# Substitutions in a minibinder against a DNA transposition protein

The starting design was a minibinder of 63 residues that laid three strands and their connecting loops against a largely helical patch of its target, a DNA transposition protein from Alphaproteobacteria. None of these binders was made or assayed; all structures and effects on binding were computed.

Target sequence: MSRRDPSTLDLFDWTPPAVVEHPDERVLRARTMRERIALAVAQVLDASDKPREQIADEMSAYLGGESVSKAMLDNYASQAKDEHTISFARMVALCAVTGDHRPLQLALDPLDRVSIDARYVGAIQEAMAREQMERLERIARAGRRQWRGRA

Starting design: SEEYLSDPRLRRLAEELRRRAREHGYPNVIIVVQPSKSEPDKYIVVVIDEDTLRILAILRVPR

Predicted starting complex, target first:
Amino acid sequence: MSRRDPSTLDLFDWTPPAVVEHPDERVLRARTMRERIALAVAQVLDASDKPREQIADEMSAYLGGESVSKAMLDNYASQAKDEHTISFARMVALCAVTGDHRPLQLALDPLDRVSIDARYVGAIQEAMAREQMERLERIARAGRRQWRGRA
Amino acid sequence: SEEYLSDPRLRRLAEELRRRAREHGYPNVIIVVQPSKSEPDKYIVVVIDEDTLRILAILRVPR
Repeated sequence: MSRRDPSTLDLFDWTPPAVVEHPDERVLRARTMRERIALAVAQVLDASDKPREQIADEMSAYLGGESVSKAMLDNYASQAKDEHTISFARMVALCAVTGDHRPLQLALDPLDRVSIDARYVGAIQEAMAREQMERLERIARAGRRQWRGRA
Repeated sequence: SEEYLSDPRLRRLAEELRRRAREHGYPNVIIVVQPSKSEPDKYIVVVIDEDTLRILAILRVPR
């Protein structure tokens, strides 16, 4: 038996990775939702390995009947363009083609909701099931004490 | 986009993409083929899960 595992200290120092992705702090400091949306679009566009022209091409293909241009993306990313707020459908397309879904959490924060990686749905279901099993076991145990202990 | 699938090369690509999607658990897909504005010598090909609209692949292929 190992007296000391090289990873033992790592277990006590380990912190779970964040499962909810937010736009960065600059976006969250914006005063209005419209401004936060514009900054989040800019954040996604700036963080992407793809140039804005390519993102626009891919969004257009994804949406299937809408043409998105680089100029439109530039407008959506600008806090100064009040009349150019990105539509929800185009925000979904932007997130889908870039793989960056942080802007969607902006809509969830006011609702006290979070988005998580879909792979964790099963983990949540497992935890909920285990909690119910424990509750049912307590009920069964109490019932057994009642009827078997009434001697 | 239907017009592009009359091209035998693009049709074979689409058939292969449908086969691969099925193998990975996606039996129903939408395949979009259209000219790229940013790269005029290429098509953009997007493979989308019909049930969720999740993007499964994005390809750029020569016209």

On the binder's first strand, Val32 and Gln34 rested against target Ala61. In the following loop, Ser36, Lys37 and Ser38 hydrogen-bonded to target Asp57, which also touched Ile44 of the binder's second strand. Binder residues Ile48, Leu53 and Ile55 gathered around target Tyr62. On the binder's third strand, Ile58 lay against target Glu58 and Val97, and Arg60 formed a salt bridge with the same glutamate.

Each variant was built from the best design so far, called the current lead, and compared with it. Residues belong to the binder unless identified as the target's.

## K37D/I58H

Loop residue Lys37, which had a backbone hydrogen bond with target Asp57 and a hydrogen bond to target Ser67, became aspartate. Ile58, against target Glu58 and Val97, became histidine. Upon K37D/I58H, the complex was predicted to form far less readily, and the starting design remained the lead.

No reliable pose emerged. Aspartate may have been repelled by target Asp57, and polar histidine may have fitted poorly where isoleucine had lain, but the effects could not be separated.

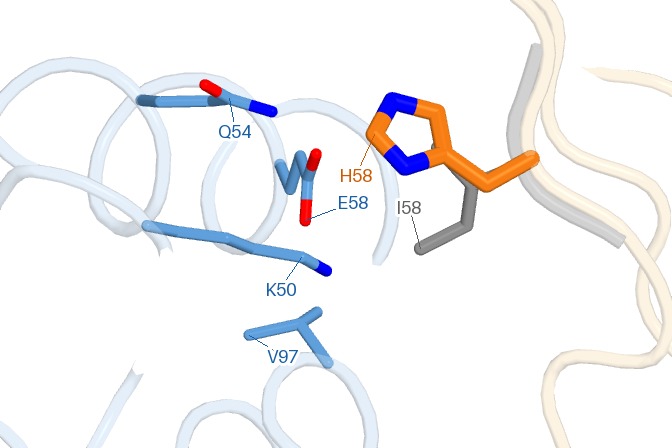
I58H overlaid on the earlier pose near target Lys50, Gln54, Glu58 and Val97, with the old side chain gray, the new one orange and target residues blue. Each close-up shows one of several predicted models, with close polar atoms joined by dashes; some don't hold up in repeat predictions, and the text doesn't count them.

## S36D/I44L/R60K

This variant replaced Ser36 and Ile44, both in contact with target Asp57, and Arg60, which met target Gln54 and Glu58. Much weaker binding was computed for S36D/I44L/R60K, and it was discarded.

The binder could not be placed with confidence. Two substitutions were conservative, whereas S36D exchanged a hydrogen-bond donor for a negative charge beside a target carboxylate. Repulsion was therefore a plausible, though unproven, cause.

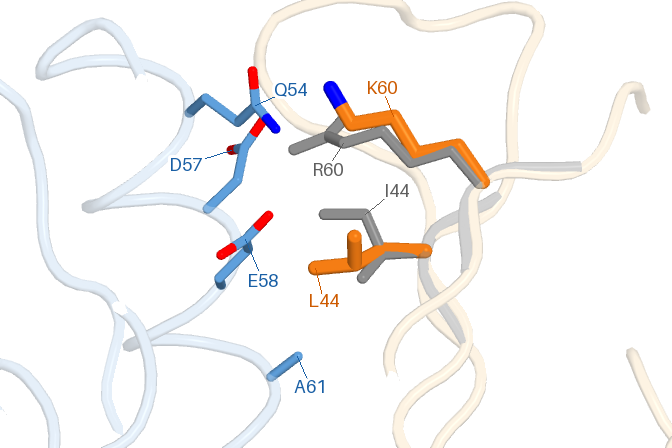
R60K and I44L overlaid on the earlier pose, with target Gln54, Asp57, Glu58 and Ala61.

## I48L/I58P/R60Y

Ile48 touched target Tyr62, while Ile58 and Arg60 flanked target Glu58 from the third strand. The complex with the I48L/I58P/R60Y variant was predicted to hold less tightly than that of the current lead, which was retained.

Leu48 still met target Tyr62, and Val46 came to rest on target Ala61. Pro58 kept target Glu58 but lost target Val97, and Tyr60 touched target Gln54 with no replacement for the salt bridge. Proline lacks the amide hydrogen used in strand pairing, making it a reasonable suspect.

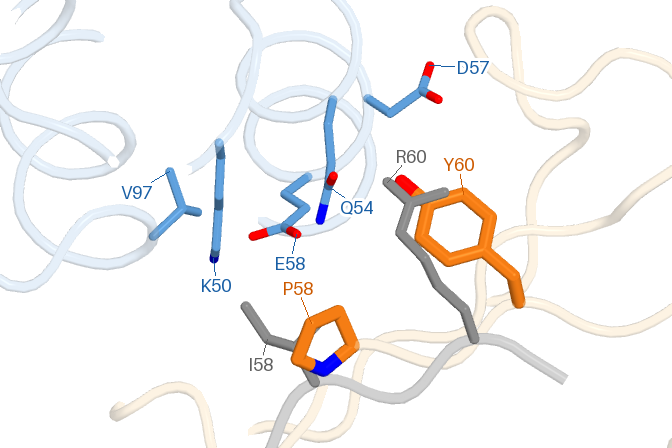
R60Y and I58P with target Lys50, Gln54, Asp57, Glu58 and Val97.

## Q34F/V46I/I55Q

Gln34 lay on target Ala61, Val46 grazed it, and loop residue Ile55 nestled among target Tyr62, Ala96 and Val97. When Q34F/V46I/I55Q was examined, the prediction was greatly reduced binding, so the lead stood.

There was no dependable pose to inspect. Glutamine would bring a polar amide to a hydrophobic patch, and the two enlarged side chains might have crowded target Ala61.

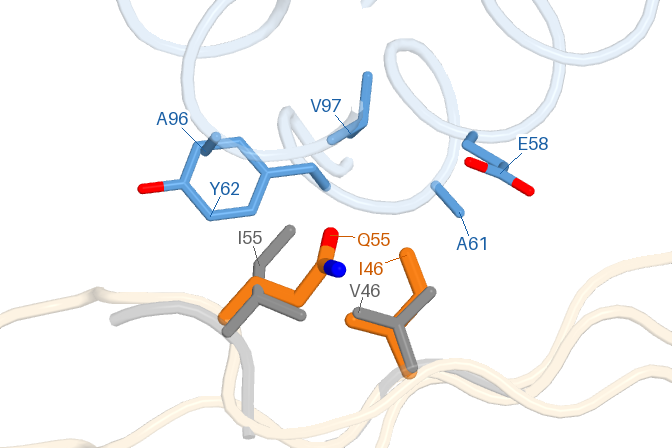
I55Q and V46I overlaid on the earlier pose, with target Glu58, Ala61, Tyr62, Ala96 and Val97.

## R20E/R60Y

Arg20, in the second helix, had no lasting contact with the target. Arg60 leaned on target Gln54 and paired with target Glu58. R20E/R60Y was predicted to improve binding, and the variant became the current lead.

Tyr60 kept the contact with target Gln54 and hydrogen-bonded to target Glu58. Ser38 also reached target Gln54, while Ile58 lost target Val97. Tyrosine offers both a broad ring for packing and a hydroxyl for a carboxylate, which may have suited this site. Glu20 stayed out of the interface, although an indirect contribution could not be excluded.

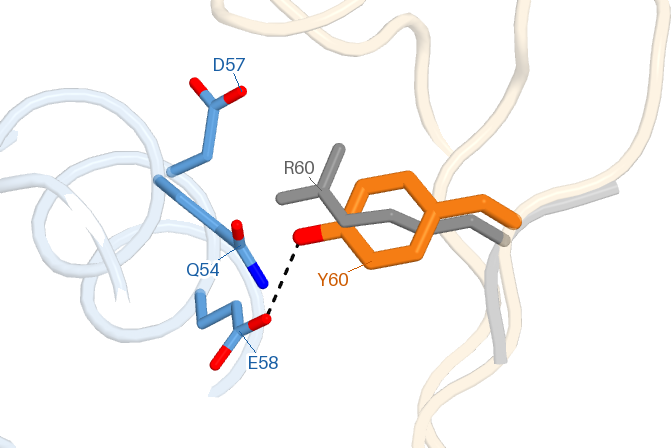
R60Y with target Gln54, Asp57 and Glu58.

## L53F/I55K

Leu53 shared a backbone hydrogen bond with target Tyr62, and Ile55, in the same loop, covered target Tyr62, Ala96 and Val97. For the L53F/I55K variant, predicted affinity declined, and neither substitution was kept.

Phe53 preserved the bond and added packing against target Tyr62, but Lys55 no longer reached target Val97. New contacts of Val46 with target Ala61 and of Ile58 with target Val97 did not make up the difference. A charge on the hydrophobic patch was the likely cost.

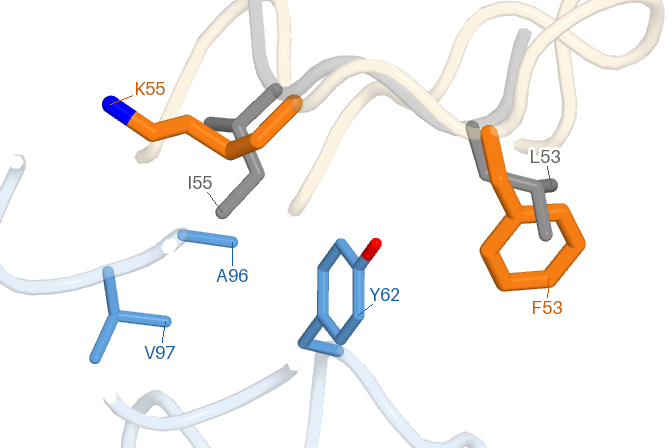
I55K and L53F with target Tyr62, Ala96 and Val97.

## K37R/L53F

In the current lead, Lys37 and Leu53 made backbone hydrogen bonds with target Asp57 and Tyr62, respectively. Upon K37R/L53F, the complex was expected to form about as readily as before, and the lead was unchanged.

Both bonds survived. Arg37 added a salt bridge to target Asp57 and hydrogen bonds to target Ser60 and Ser67 and the backbone of target Ala56 and Val68. Phe53 again lay against target Tyr62. The richer contacts did not explain the result, though exposed polar bonds often only repay the cost of displacing water.

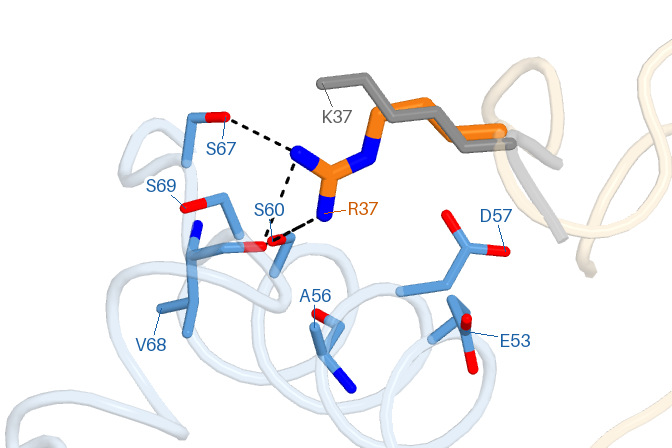
K37R with target Glu53, Ala56, Asp57, Ser60, Ser67 and Val68.

## V32I/E39N

Val32 sat against target Ala61, whereas loop residue Glu39 had no regular partner on the target. Essentially unaltered binding was computed for V32I/E39N, which was not carried forward.

Ile32 only brushed target Ala61 and Tyr62, and Asn39 remained free. Lys37 gained a hydrogen bond to target Ser67 as Ser38 lost target Gln54. The larger side chain at position 32 apparently supplied no useful packing.

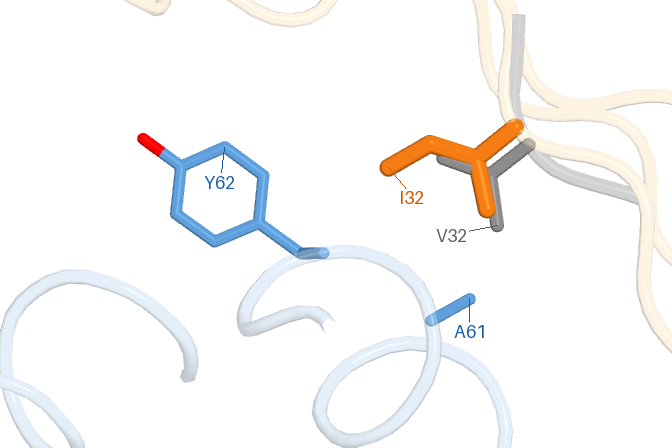
V32I with target Ala61 and Tyr62.

## Q34R/S36A/V46L

Gln34 rested on target Ala61, Val46 scarcely reached it, and Ser36 hydrogen-bonded to target Asp57. The complex with the Q34R/S36A/V46L variant was predicted to hold more tightly, and this variant took over as the current lead.

Arg34 lay along target Ser60 and Ala61 and bonded to the backbone of that serine. Leu46 engaged target Ala61 and Tyr62. Ala36 gave up its hydrogen bond, and Val32 eased away from target Ala61. The longer side chains at 34 and 46 probably covered the target helix better, although no single substitution could be credited.

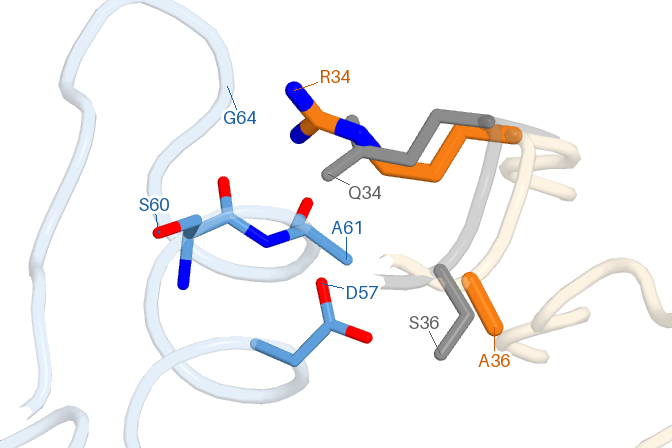
Q34R and S36A with target Asp57, Ser60, Ala61 and Gly64.

## A36K/K37P/I44R

All three positions bordered target Asp57: Ala36 lightly, Lys37 through a backbone hydrogen bond and Ile44 by packing. The prediction for A36K/K37P/I44R was sharply reduced binding, and the variant was dropped.

No trustworthy pose was obtained. Positive charges might seem suited to an aspartate, but two long side chains may have lacked room, and proline could have disturbed the loop's backbone bonding.

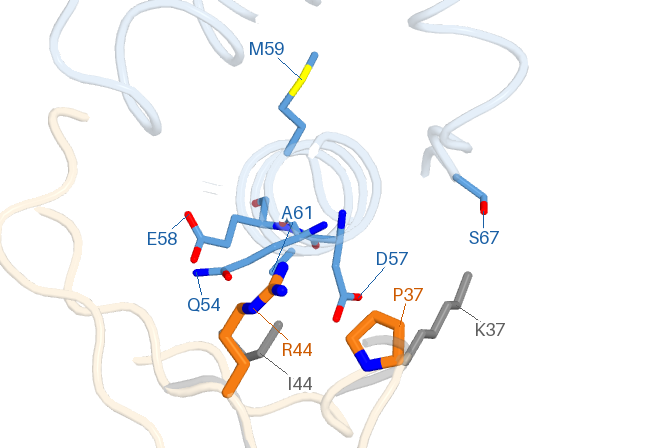
K37P and I44R overlaid on the earlier pose, with target Gln54, Asp57, Glu58, Ala61 and Ser67.

## V32S/I44V/L53G

Val32 now only skimmed target Ala61, Ile44 pressed on target Asp57, and Leu53 held its backbone bond with target Tyr62. V32S/I44V/L53G improved predicted binding, and all three substitutions passed into the current lead.

Ser32 fitted against target Ala61 and hydrogen-bonded to its backbone. Val44 lightly touched target Asp57, Glu58 and Ala61, and Gly53 kept the bond, which required no side chain. Lys37 gained contact with target Glu53, while Arg34 lost its bond to target Ser60. Together, the smaller residues may have let the sheet settle more comfortably on the helix.

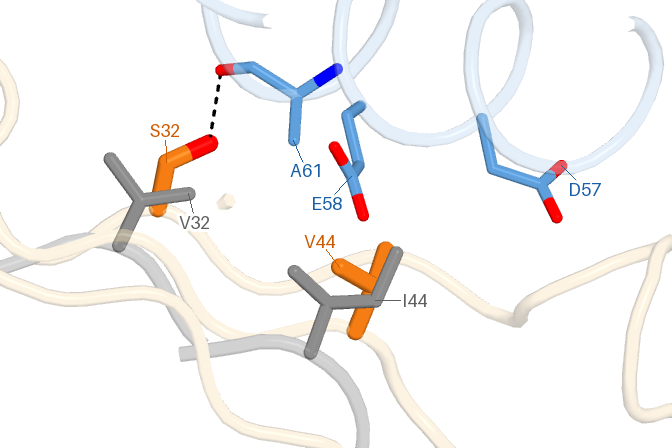
I44V and V32S with target Asp57, Glu58 and Ala61.

## R34V/Y60R

Arg34 spanned target Ser60 and Ala61. Tyr60 lay over target Gln54 and Glu58, hydrogen-bonding to the latter. For the R34V/Y60R variant, computed affinity fell, leaving the lead in place.

Val34 reached only target Ala61, while Arg60 formed salt bridges with target Asp57 and Glu58. Lys37 traded target Glu53 for target Ser67, Val44 gained target Glu58, and Ser38 lost target Gln54. Charge pairing seemed a poor exchange for the lost packing.

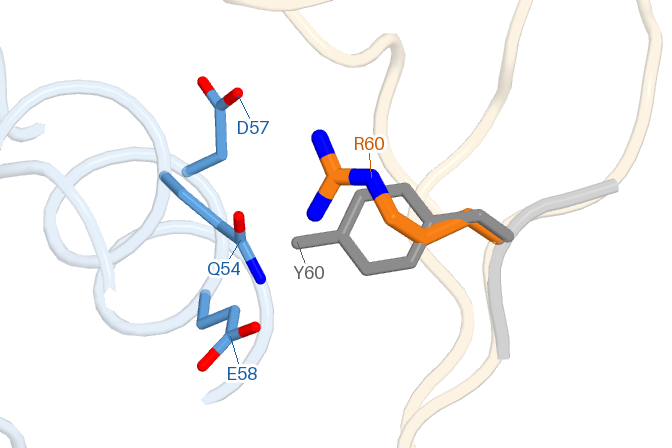
Y60R with target Gln54, Asp57 and Glu58.

## E23R/D51R

Neither Glu23, in the second helix, nor Asp51, in a loop, touched the target consistently. Upon E23R/D51R, the modelled complex formed about as readily, and the lead was retained.

Neither arginine found a partner, suggesting that added positive charge outside the interface did little, even with an acidic site on the target.

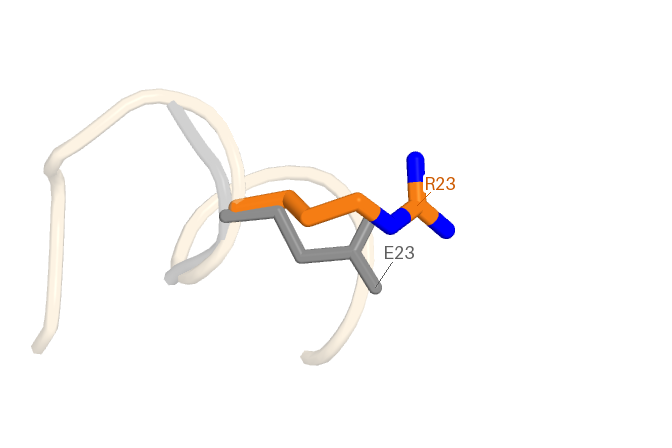
E23R, with no target residue near enough to be drawn.

## R22A/I31V

Arg22 of the second helix and Ile31 of the first strand also lacked persistent target contacts. Binding computed for R22A/I31V was about the same, and the pair was set aside.

Both shortened side chains stayed clear of the target, and the fold presumably tolerated them.

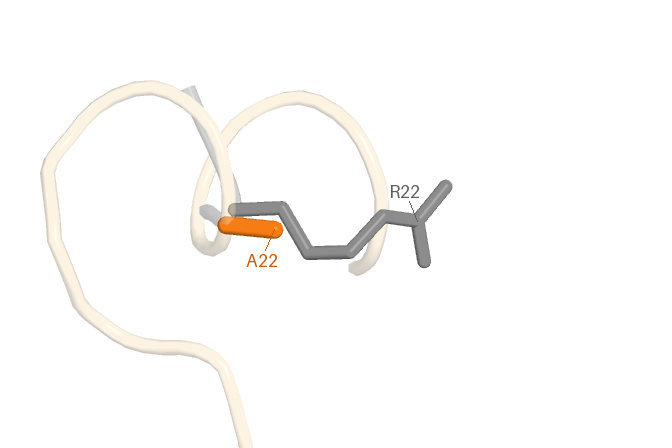
R22A, with no target residue close enough to show.

## A36R/K37N/G53V

Ala36 grazed target Asp57, Lys37 contacted target Glu53 and Asp57, and Gly53 bonded to target Tyr62. The complex with the A36R/K37N/G53V variant was predicted to hold far less tightly than that of the current lead, and the variant was rejected.

Arg36 made a salt bridge with target Asp57, and Asn37 and Val53 kept their backbone bonds. However, the binder shifted, losing the packing of Ser32 on target Ala61 and of the loop on target Glu53 and Gln54. Bulk at position 36 may have displaced it, though the other substitutions could have contributed.

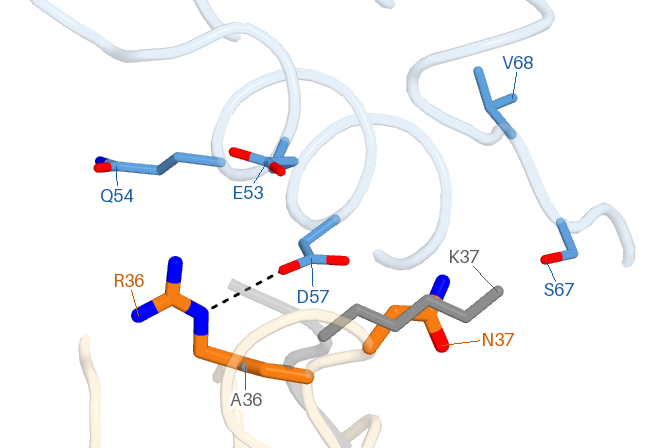
K37N and A36R with target Glu53, Gln54, Asp57, Ser67 and Val68.

## P35K/G53K

Pro35, ending the first strand, made glancing contact with target Asp57, and Gly53 had its backbone bond with target Tyr62. The prediction for P35K/G53K was no appreciable effect on binding, so the lead stayed.

Each lysine reproduced the contact of the residue it replaced, consistent with position 53 acting mainly through its backbone.

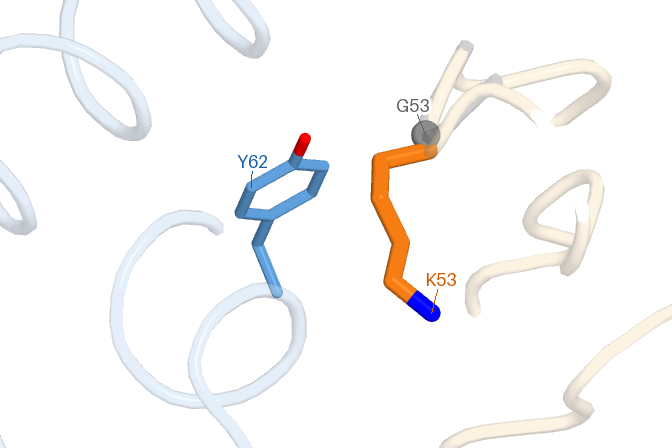
G53K with target Tyr62.

## A36H/Y60K

Ala36 lay just within reach of target Asp57, while Tyr60 covered target Gln54 and Glu58. For the A36H/Y60K variant, predicted affinity declined steeply, and the lead was kept.

His36 touched target Gln54 and hydrogen-bonded to target Asp57, but Lys60 only brushed target Gln54. Arg34 and Lys37 gained bonds to target Gly64 and Ser67, respectively, while Ser32, Lys37 and Ser38 lost packing on target Ala61, Glu53 and Gln54. Crowding at 36, loss of the aromatic ring, or both could have been responsible.

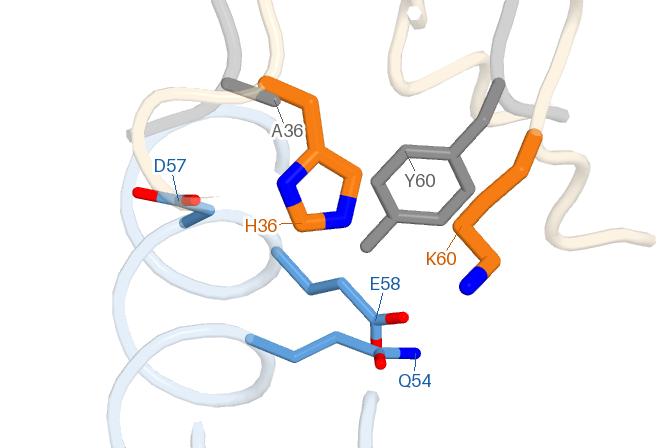
Y60K and A36H with target Gln54, Asp57 and Glu58.

## R34K/A36S/I58E

Arg34 lay on target Ser60 and Ala61, Ala36 beside target Asp57, and Ile58 against target Glu58. Upon R34K/A36S/I58E, the complex was predicted to form much less readily, and the variant went no further.

Its pose was uncertain. Lysine conserved the charge at 34, and earlier leads had accommodated serine at 36. Suspicion thus fell mainly on I58E, which would set one glutamate against another.

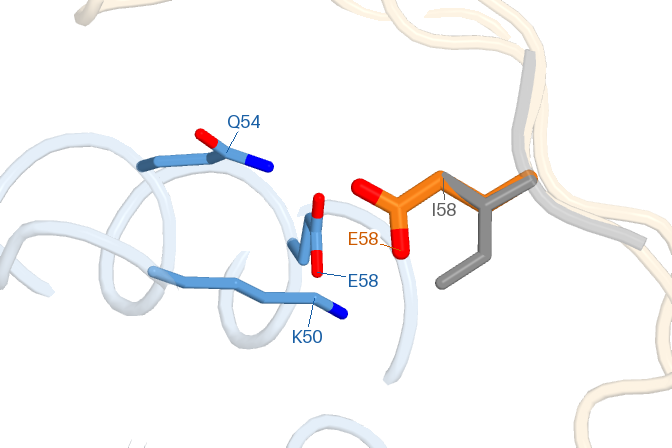
I58E overlaid on the earlier pose, with target Lys50, Gln54 and Glu58.

## S32I/R34F/L46V

Ser32, Arg34 and Leu46 surrounded target Ala61, with Leu46 also touching target Tyr62. Far weaker binding was computed for S32I/R34F/L46V, and it was not adopted.

Without a credible pose, the cause could only be inferred. Isoleucine could not supply the serine's hydrogen bond, valine had less reach than leucine, and rigid phenylalanine may have fitted poorly where flexible arginine had lain.

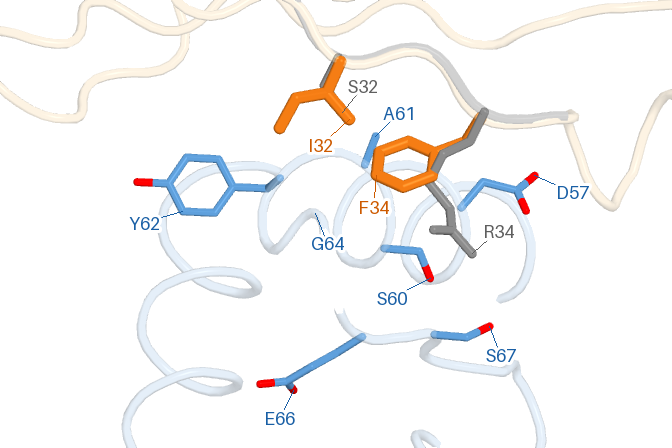
R34F and S32I overlaid on the earlier pose, with target Asp57, Ser60, Ala61, Tyr62 and Gly64.

## The final design

The best design was the lead established by V32S/I44V/L53G, which also carried R20E/R60Y and Q34R/S36A/V46L. It was predicted to bind far better than the starting design, with a confidently modelled interface.

Final design: SEEYLSDPRLRRLAEELRREAREHGYPNVIISVRPAKSEPDKYVVLVIDEDTGRILAILYVPR

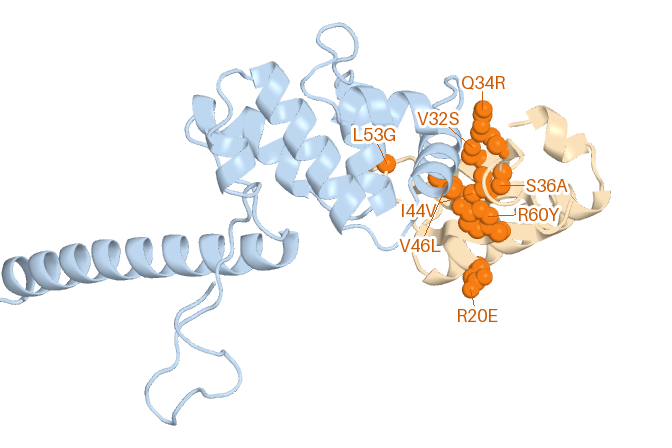
The whole final complex, with the target pale blue, the binder pale orange and side chains that differ from the start as orange spheres.

## What the target asked of a binder

The predictions favored close coverage of the target helix from Glu53 to Tyr62, although substitutions came in groups and individual preferences remained inferences. Around target Ala61 and Tyr62, the preferred set was a small hydrogen-bond donor at 32, a long, flexible arginine at 34, and aliphatic Leu46 and Ile48. Hydrophobic Ile55 suited target Tyr62, Ala96 and Val97, while position 53 kept its backbone bond with varied side chains.

Along the acidic part of the helix, the predictions favored small residues at 36 and 44, with Lys37 and Ser38 hydrogen-bonding to target Asp57. Isoleucine at 58 and tyrosine at 60 covered target Glu58, the tyrosine adding a hydrogen bond and packing against target Gln54.

The predictions went against variants with acidic residues at 36, 37 or 58, bulk at 36, proline at 37 or 58, phenylalanine at 34, or polar residues at 55. Extra salt bridges brought no predicted gain in the variants that formed them, so a close fit appeared to matter more than additional charge pairs.